Point mutations in a minibinder against a PemK/MazF family toxin

Target, a type II toxin-antitoxin system PemK/MazF family toxin from Alphaproteobacteria: MSGYVPDAGDIIWIDMSPQAGQETAFRHPAVVLTPSYYSVATGLALIVPMTTKAKGGSFEVPMRGEQRAKGVVLANELRTVDYAARNAEKFDRCPSDVLRTIRDIGEALVRGE

Starting binder, 64 residues: MSKPDRDRKEFKEQGANQPYVLYYLFFHAGLKEEAKEQLRKILKELPEKRRGFFKRALKELEAQ

Predicted complex (target, then binder):
């Protein structure tokens, strides 16, 4: 059992299989949106995945300034995950301007803008 | 269908299956009534022993 608790802005490796622990997971990078107090209280974290292969989605946000975490954030592919069951591991930090853009997209999506 | 319309449709389908996602987004957008609705959905699905955070969050929003 890992002692890691995800915090907003963390970039993590996480198992992205359809269900935790049921098949060999594909490790995937993702940006954490929720603060650590949420994760401590719930065992959950809200994430958005990253990819090195742009797919033409309207809500791709380029990752900037980070050497390890490369590619785009798929800001419309939000997921709530059991981060411990999916073996979340922090490896980087998301720049504040990128994180703000991701959050603005999330707000626009629910406001229908 | 335009690309933005397709992306909104895909988001709606994901969001409808993810009350935790919608709660987060509504809460941070200041859409209090919508956030409360998602909390109620979450609470209906959780075992009693796992409801603590979401129960407190709902009570707090109802008191405002």
């Amino acid at each position: 059992m890992s002692g890691y608790v995800p915090d907003a802005g963390d970039i993590i490796w996480i198992d992205m299989s359809p269900q935790a622990g049921q098949e060999t997971a594909f490790r995937h990078p993702a940006v954490v949106l929720t603060p650590s107090y949420y994760s401590v209280a719930t065992g959950l974290a809200l994430i958005v995945p990253m990819t090195t292969k742009a797919k033409g989605g309207s809500f791709e946000v380029p990752m900037r300034g980070e050497q390890r975490a490369k590619g785009v954030v798929l800001a419309n592919e939000l997921r709530t995950v059991d981060y411990a069951a999916r073996n979340a591991e922090k490896f980087d930090r998301c720049p504040s301007d990128v994180l703000r853009t991701i959050r603005d997209i999330g707000e626009a999506l629910v406001r229908g803008e | 269908m335009s690309k933005p319309d397709r992306d909104r449709k895909e988001f709606k389908e994901q969001g409808a299956n993810q009350p935790y996602v919608l709660y987060y987004l509504f809460f941070h957008a200041g859409l209090k009534e919508e956030a409360k609705e998602q909390l109620r959905k979450i609470l209906k699905e959780l075992p009693e022993k796992r409801r603590g955070f979401f129960k407190r969050a709902l009570k707090e929003l109802e008191a405002q």

The site took in target residues L33 to L46, including a helix bearing Y38, A41 and T42, along with the S58/F59 loop, the N76 to T80 stretch and the C-terminal region from G106 to E113. All structures and binding effects here came from prediction, not from bench measurements. Each mutant was compared with its parent, the best design up to that point.

Mutant 1. A29->V enlarged a residue in binder helix 2 whose backbone hydrogen-bonded to target R111. This binder was predicted to hold about as tightly as the parent, which stayed. Valine kept the bond and touched target E107, V110 and R111, but the pose shifted and binder Y24 lost target L33, so gains and losses may have cancelled.

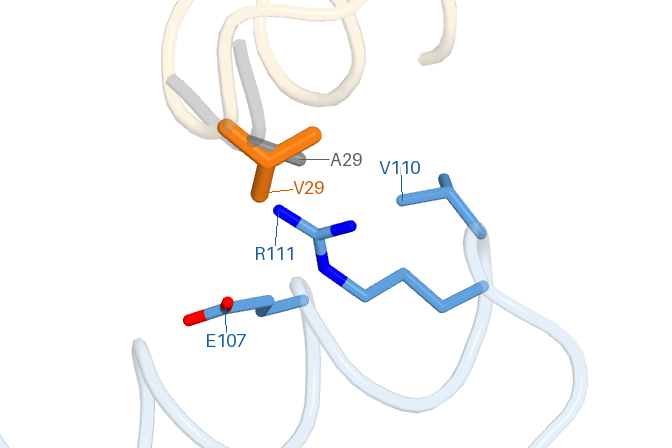
A29->V beside target E107, V110 and R111, with the old side chain gray, the new one orange and target residues blue. Each close-up shows one of several predicted models, with close polar atoms joined by dashes; the description keeps to bonds found in a majority of the models.

Mutant 2. G30->Y replaced a binder loop glycine that grazed target R111. According to the prediction, it made the binder far worse at holding the target. No reliable pose emerged. The loop may need glycine's backbone freedom, or lack room for a ring.

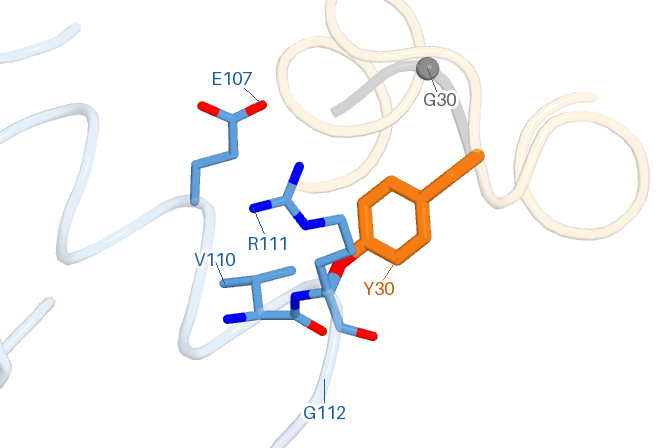
G30->Y with target E107, V110, R111 and G112.

Mutant 3. F53->T removed a ring in binder helix 4 that lay against target Y38, A41 and T42. Against the parent, the computed outcome was strongly negative. The binder could not be placed with confidence, and threonine was probably too small and polar to cover that patch.

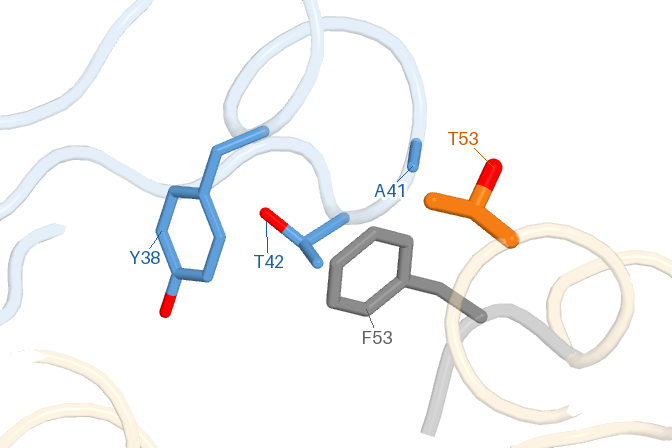
F53->T with target Y38, A41 and T42.

Mutant 4. R8->Y and F26->E changed a helix 1 arginine with no steady target contact and a helix 2 ring touching target V110. Predicted binding went sharply down, leaving no dependable pose. A carboxylate beside a hydrophobic valine could be costly, but the two mutations were not separated.

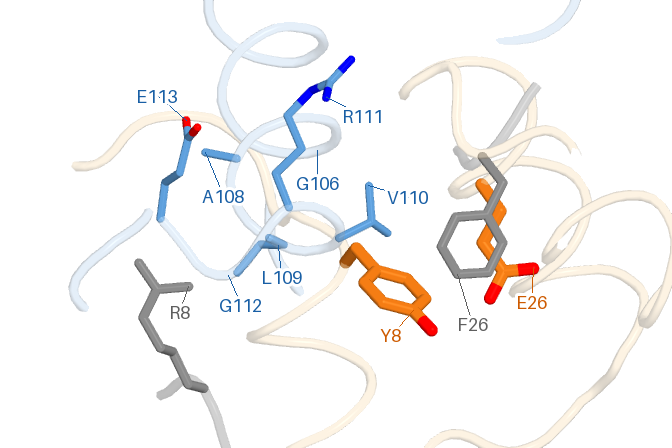
R8->Y and F26->E laid onto the parent's pose, with target G106 and A108 to E113.

Mutant 5. F53->M again replaced the ring on target Y38, A41 and T42. The mutant was predicted to bind far more loosely, and its placement was uncertain. Methionine is hydrophobic, so greasiness alone seemed insufficient, and the flat, rigid ring probably mattered.

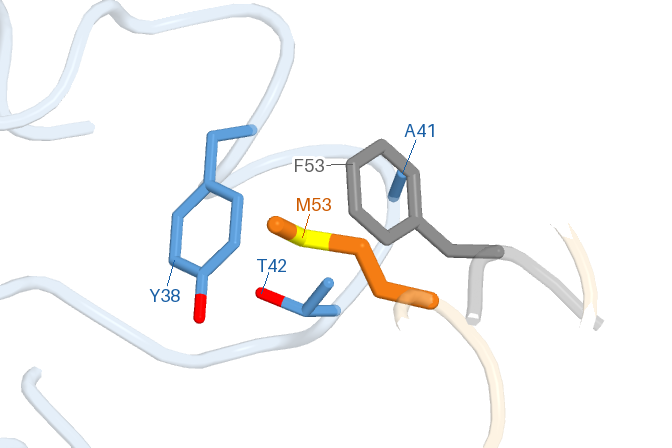
F53->M laid onto the parent's pose, with target Y38, A41 and T42.

Mutant 6. R6->N and R8->H replaced two helix 1 arginines, neither in steady contact with the target. The prediction made the binder about as good at holding on as the parent, which was retained. The pose shifted, but neither new residue found a partner, suggesting that these charges contributed little in this parent.

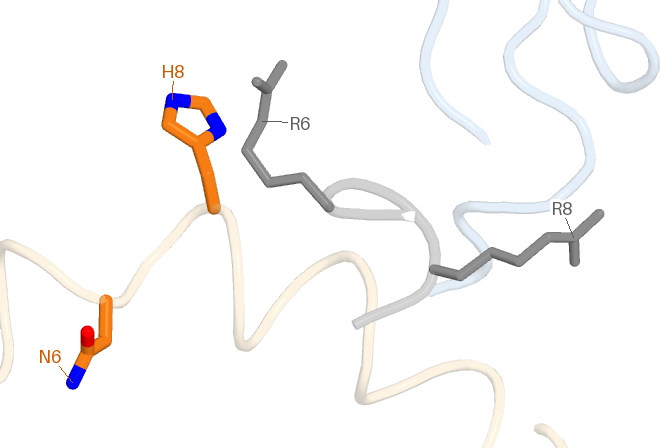
R6->N and R8->H, with the parent laid onto the new pose and no target residue near enough to draw.

Mutant 7. G30->W and F54->H altered the loop glycine near target R111 and a helix 4 ring resting on target Y38 and T42. The computed effect on binding was strongly negative, with no trustworthy pose. Crowding in the loop, a more polar ring at 54, or both could have been responsible.

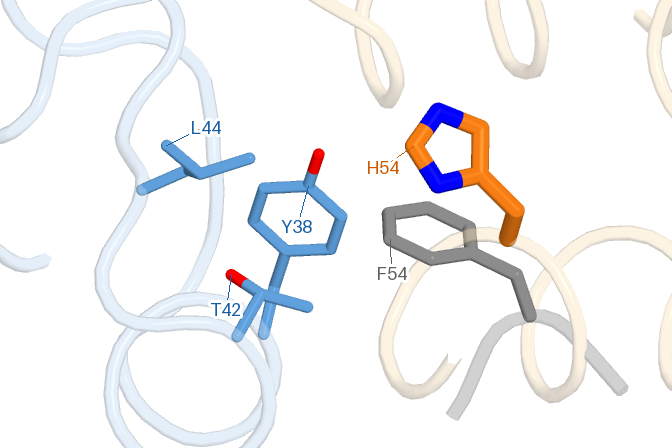
F54->H laid onto the parent's pose, with target Y38, T42 and L44.

Mutant 8. R8->N and F53->I changed the unengaged arginine and the ring covering target Y38, A41 and T42. Modelled binding fell steeply, and the complex was poorly defined. The earlier position 53 mutants made the lost ring the likelier cause, although F53->I was not tested alone.

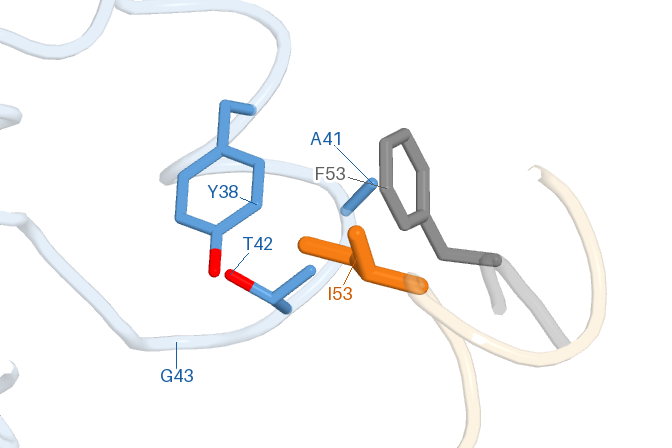
F53->I laid onto the parent's pose, with target Y38, A41, T42 and G43.

Mutant 9. L25->M and F54->I replaced a helix 2 leucine nestled against target L78, G106 and V110, and the ring on target Y38 and T42. Much looser binding was predicted, without a reliable pose. Both mutations kept hydrophobic character, which pointed to shape, though this pair could not show at which position.

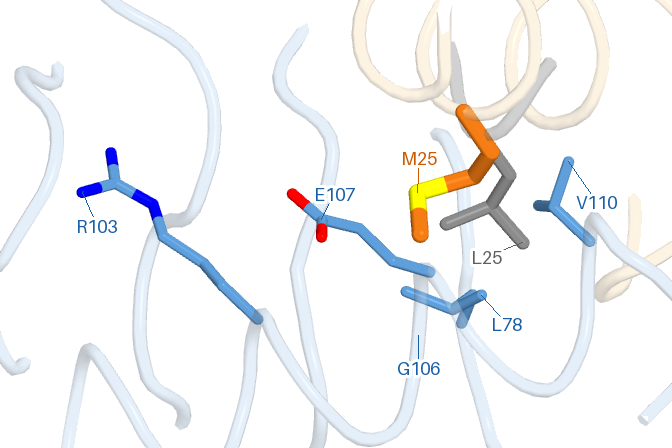
L25->M with target L78, R103, G106, E107 and V110.

Mutant 10. F54->S changed only the ring on target Y38 and T42. According to the prediction, the binder became far worse at holding the target. It had no clear placement, plausibly because a small polar side chain left target Y38 uncovered.

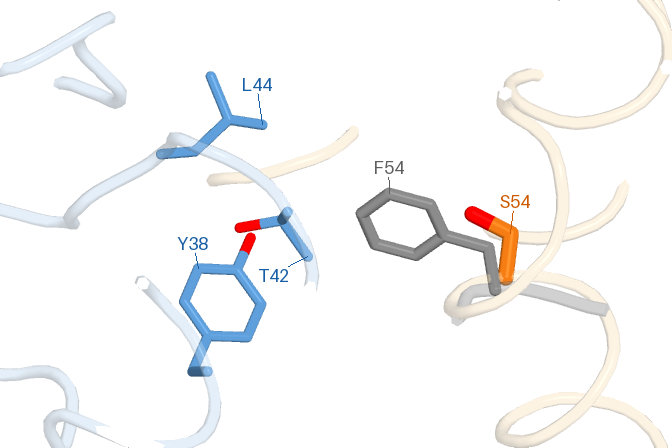
F54->S laid onto the parent's pose, with target Y38, T42 and L44.

Mutant 11. D7->I replaced a helix 1 aspartate that hydrogen-bonded to the backbone of target S58 and touched target F59. The computed result was far below the parent, and the pose was uncertain. Isoleucine's side chain cannot form that bond, which may have helped locate helix 1.

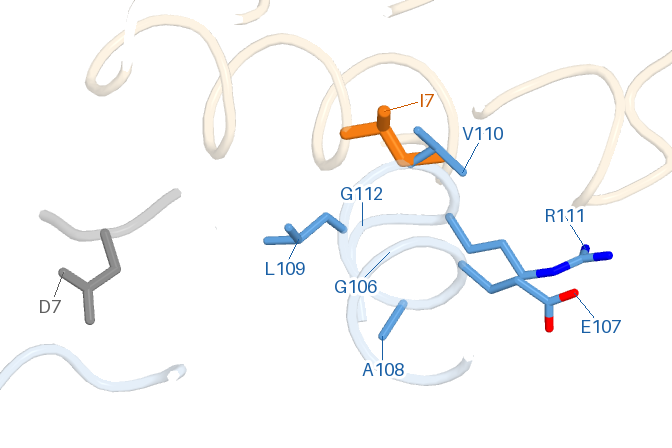
D7->I laid onto the parent's pose, with target G106 to G112.

Mutant 12. F54->I, now alone, put a branched aliphatic residue in place of the ring on target Y38 and T42. Expected binding dropped sharply, with no credible pose. Isoleucine probably lacked the ring's reach and flat face. This mutation could account for mutant 9, leaving the effect of L25->M unknown.

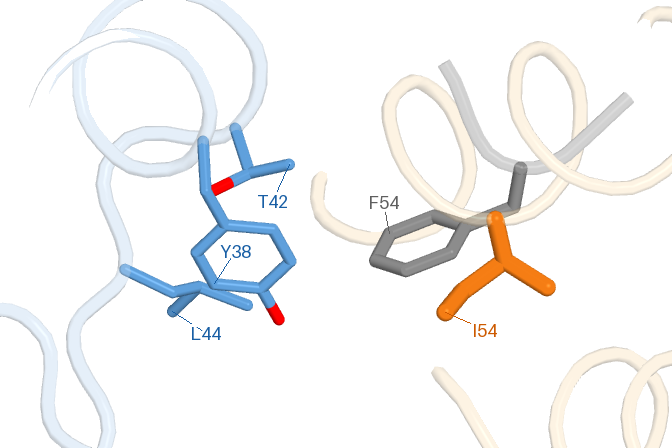
F54->I laid onto the parent's pose, with target Y38, T42 and L44.

Mutant 13. F54->G removed the side chain that met target Y38 and T42 altogether. This binder was predicted to bind far more loosely and could not be positioned reliably. Loss of the ring was again the likely cause, and glycine may also have destabilized helix 4.

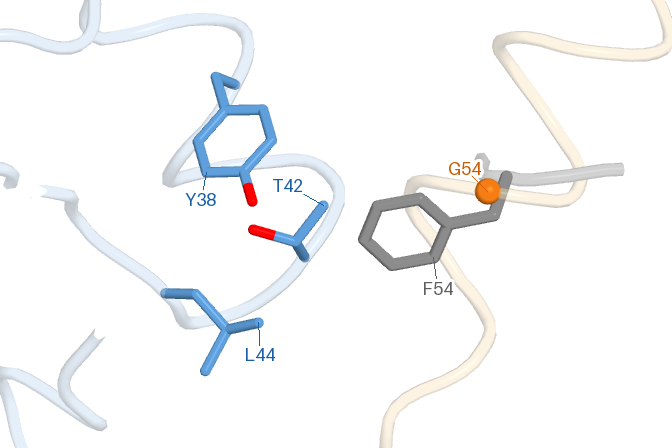
F54->G laid onto the parent's pose, with target Y38, T42 and L44.

Mutant 14. F11->I and Q14->N changed helix 1, where F11 touched target L78 and L109 and Q14 brushed target N76, E77 and L78. The prediction left the binder roughly no better or worse, so the parent stayed. Neither new residue made steady contact with the target, and the contacts did not explain why that loss was tolerated.

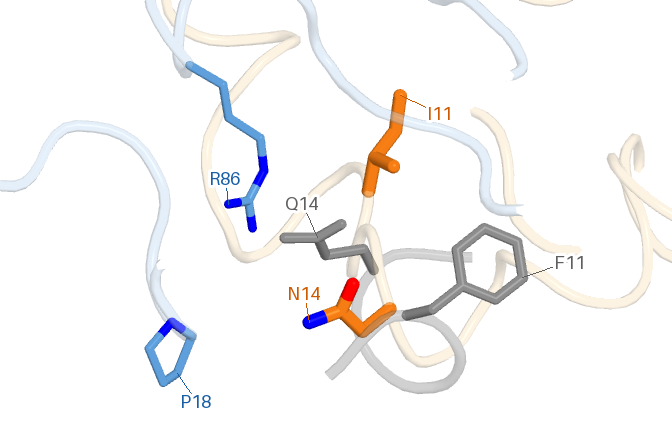
F11->I and Q14->N with target P18 and R86, the parent laid onto the new pose.

Mutant 15. G15->H added a side chain at a helix 1 position with no steady target contact. The computed outcome was strongly positive, and this became the parent. Histidine hydrogen-bonded to the backbone of target L78, while binder R8 gained target L109 and binder F11 gained target N76. The bond probably anchored helix 1, and replacing glycine may also have stiffened it.

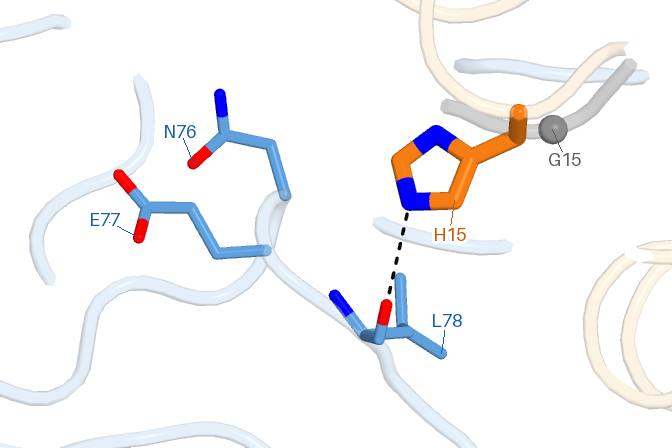
G15->H with target N76, E77 and L78.

Mutant 16. K12->L and Y24->W came together. In the new parent, helix 1 K12 touched target V110, while helix 2 Y24 lay against target L33, T34 and L46 and hydrogen-bonded to target R103. Predicted binding rose sharply, and both mutations were carried forward. L12 only skimmed target V110, and W24 covered target T34, P35 and L46 without the R103 bond. Binder P4 reached target E113, and binder R8 met target V110 and bonded to its backbone. The broader ring or a better seated helix 1 could explain the gain, but neither mutation was isolated.

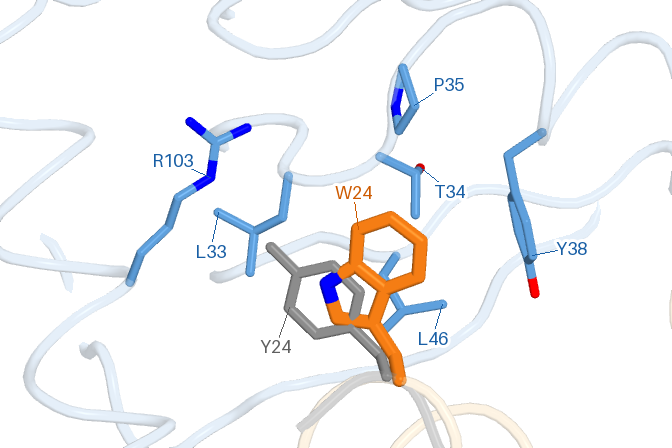
Y24->W with target L33, T34, P35, Y38, L46 and R103.

Mutant 17. F11->T replaced a ring that by now touched target N76, L78, L109 and V110. The mutant was predicted to bind much more loosely, with no dependable pose. Isoleucine had been tolerated in mutant 14, so threonine may have been too polar, or the ring may have mattered more in this parent.

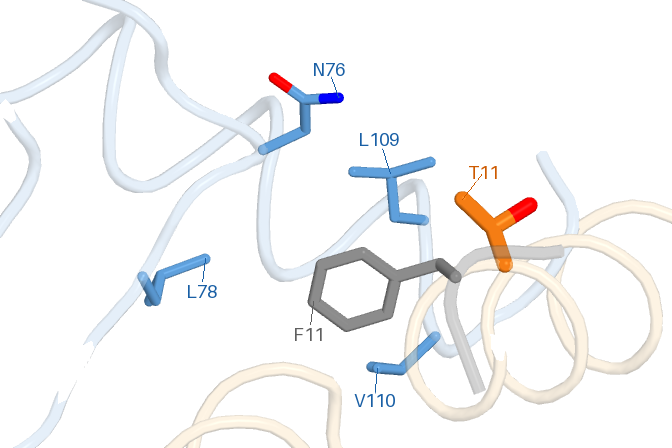
F11->T laid onto the parent's pose, with target N76, L78, L109 and V110.

Mutant 18. R8->F and H15->G replaced the arginine lying along target L109, V110 and G112 and bonded to the V110 backbone, and the histidine bonded to target L78. The prediction made the binder far worse at holding on. The pose shifted, with F8 on target L44 and G15 unengaged. Binder N17 gained target T80 and binder V21 gained target L46, but binder P4, D7 and F11 lost target E113, F59 and N76, respectively. Losing both hydrogen bonds probably let helix 1 slip.

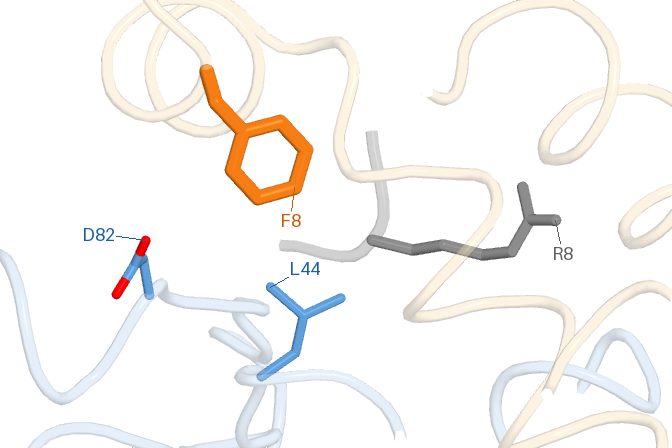
R8->F with target L44 and D82, the parent laid onto the new pose.

Mutant 19. R8->F alone replaced the same arginine on target L109, V110 and G112. Against the parent, the computed outcome was strongly negative. F8 still touched target L109 and G112, but the hydrogen bond was gone and binder F11 also lost target V110. Arginine, dispensable in mutant 6, apparently mattered once it could reach that backbone.

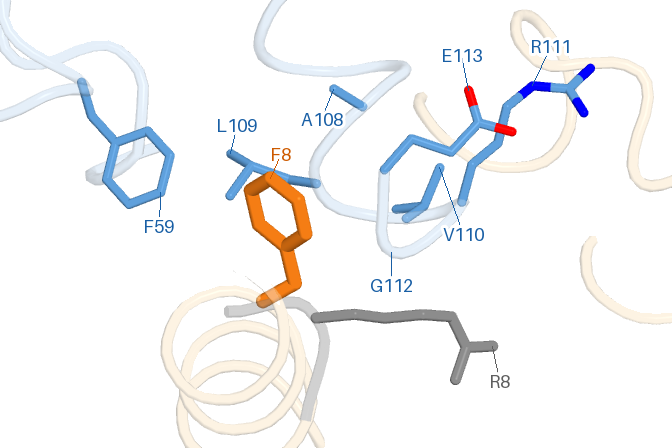
R8->F with target F59 and A108 to E113.

The best design was mutant 16, which carried K12->L, G15->H and Y24->W and was predicted to bind far better than the start, with a confidently modelled interface: MSKPDRDRKEFLEQHANQPYVLYWLFFHAGLKEEAKEQLRKILKELPEKRRGFFKRALKELEAQ

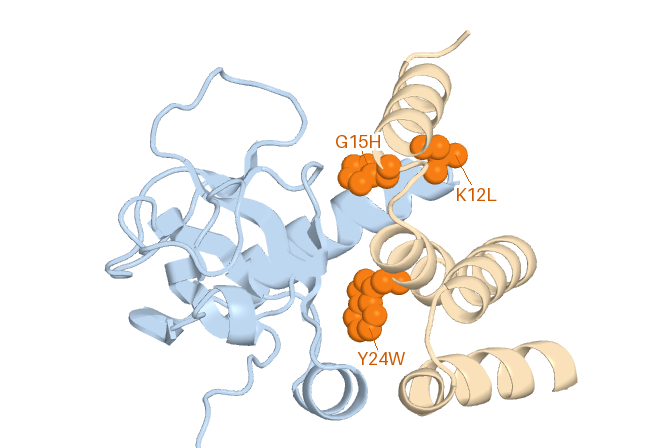
The final complex, with the target pale blue, the binder pale orange and the side chains that differ from the start as orange spheres.

For this target, the predictions favored phenylalanine at binder positions 53 and 54, against the target helix around Y38 and T42. Binder helix 2 supplied a broad hydrophobic face, with Y20 on target L44 and T80, V21 and L25 around target L78, W24 (introduced with L12) on target T34, P35 and L46, and F26 on target V110. On helix 1, they favored side chains that hydrogen-bond to the target backbone, H15 to L78 and R8 to V110, along with F11 on the hydrophobic surface between them and D7 beside target F59. They argued against aliphatic or small residues at binder positions 53 and 54, a bulky ring in place of G30, isoleucine at 7 and, in the best design, threonine at 11 or phenylalanine at 8.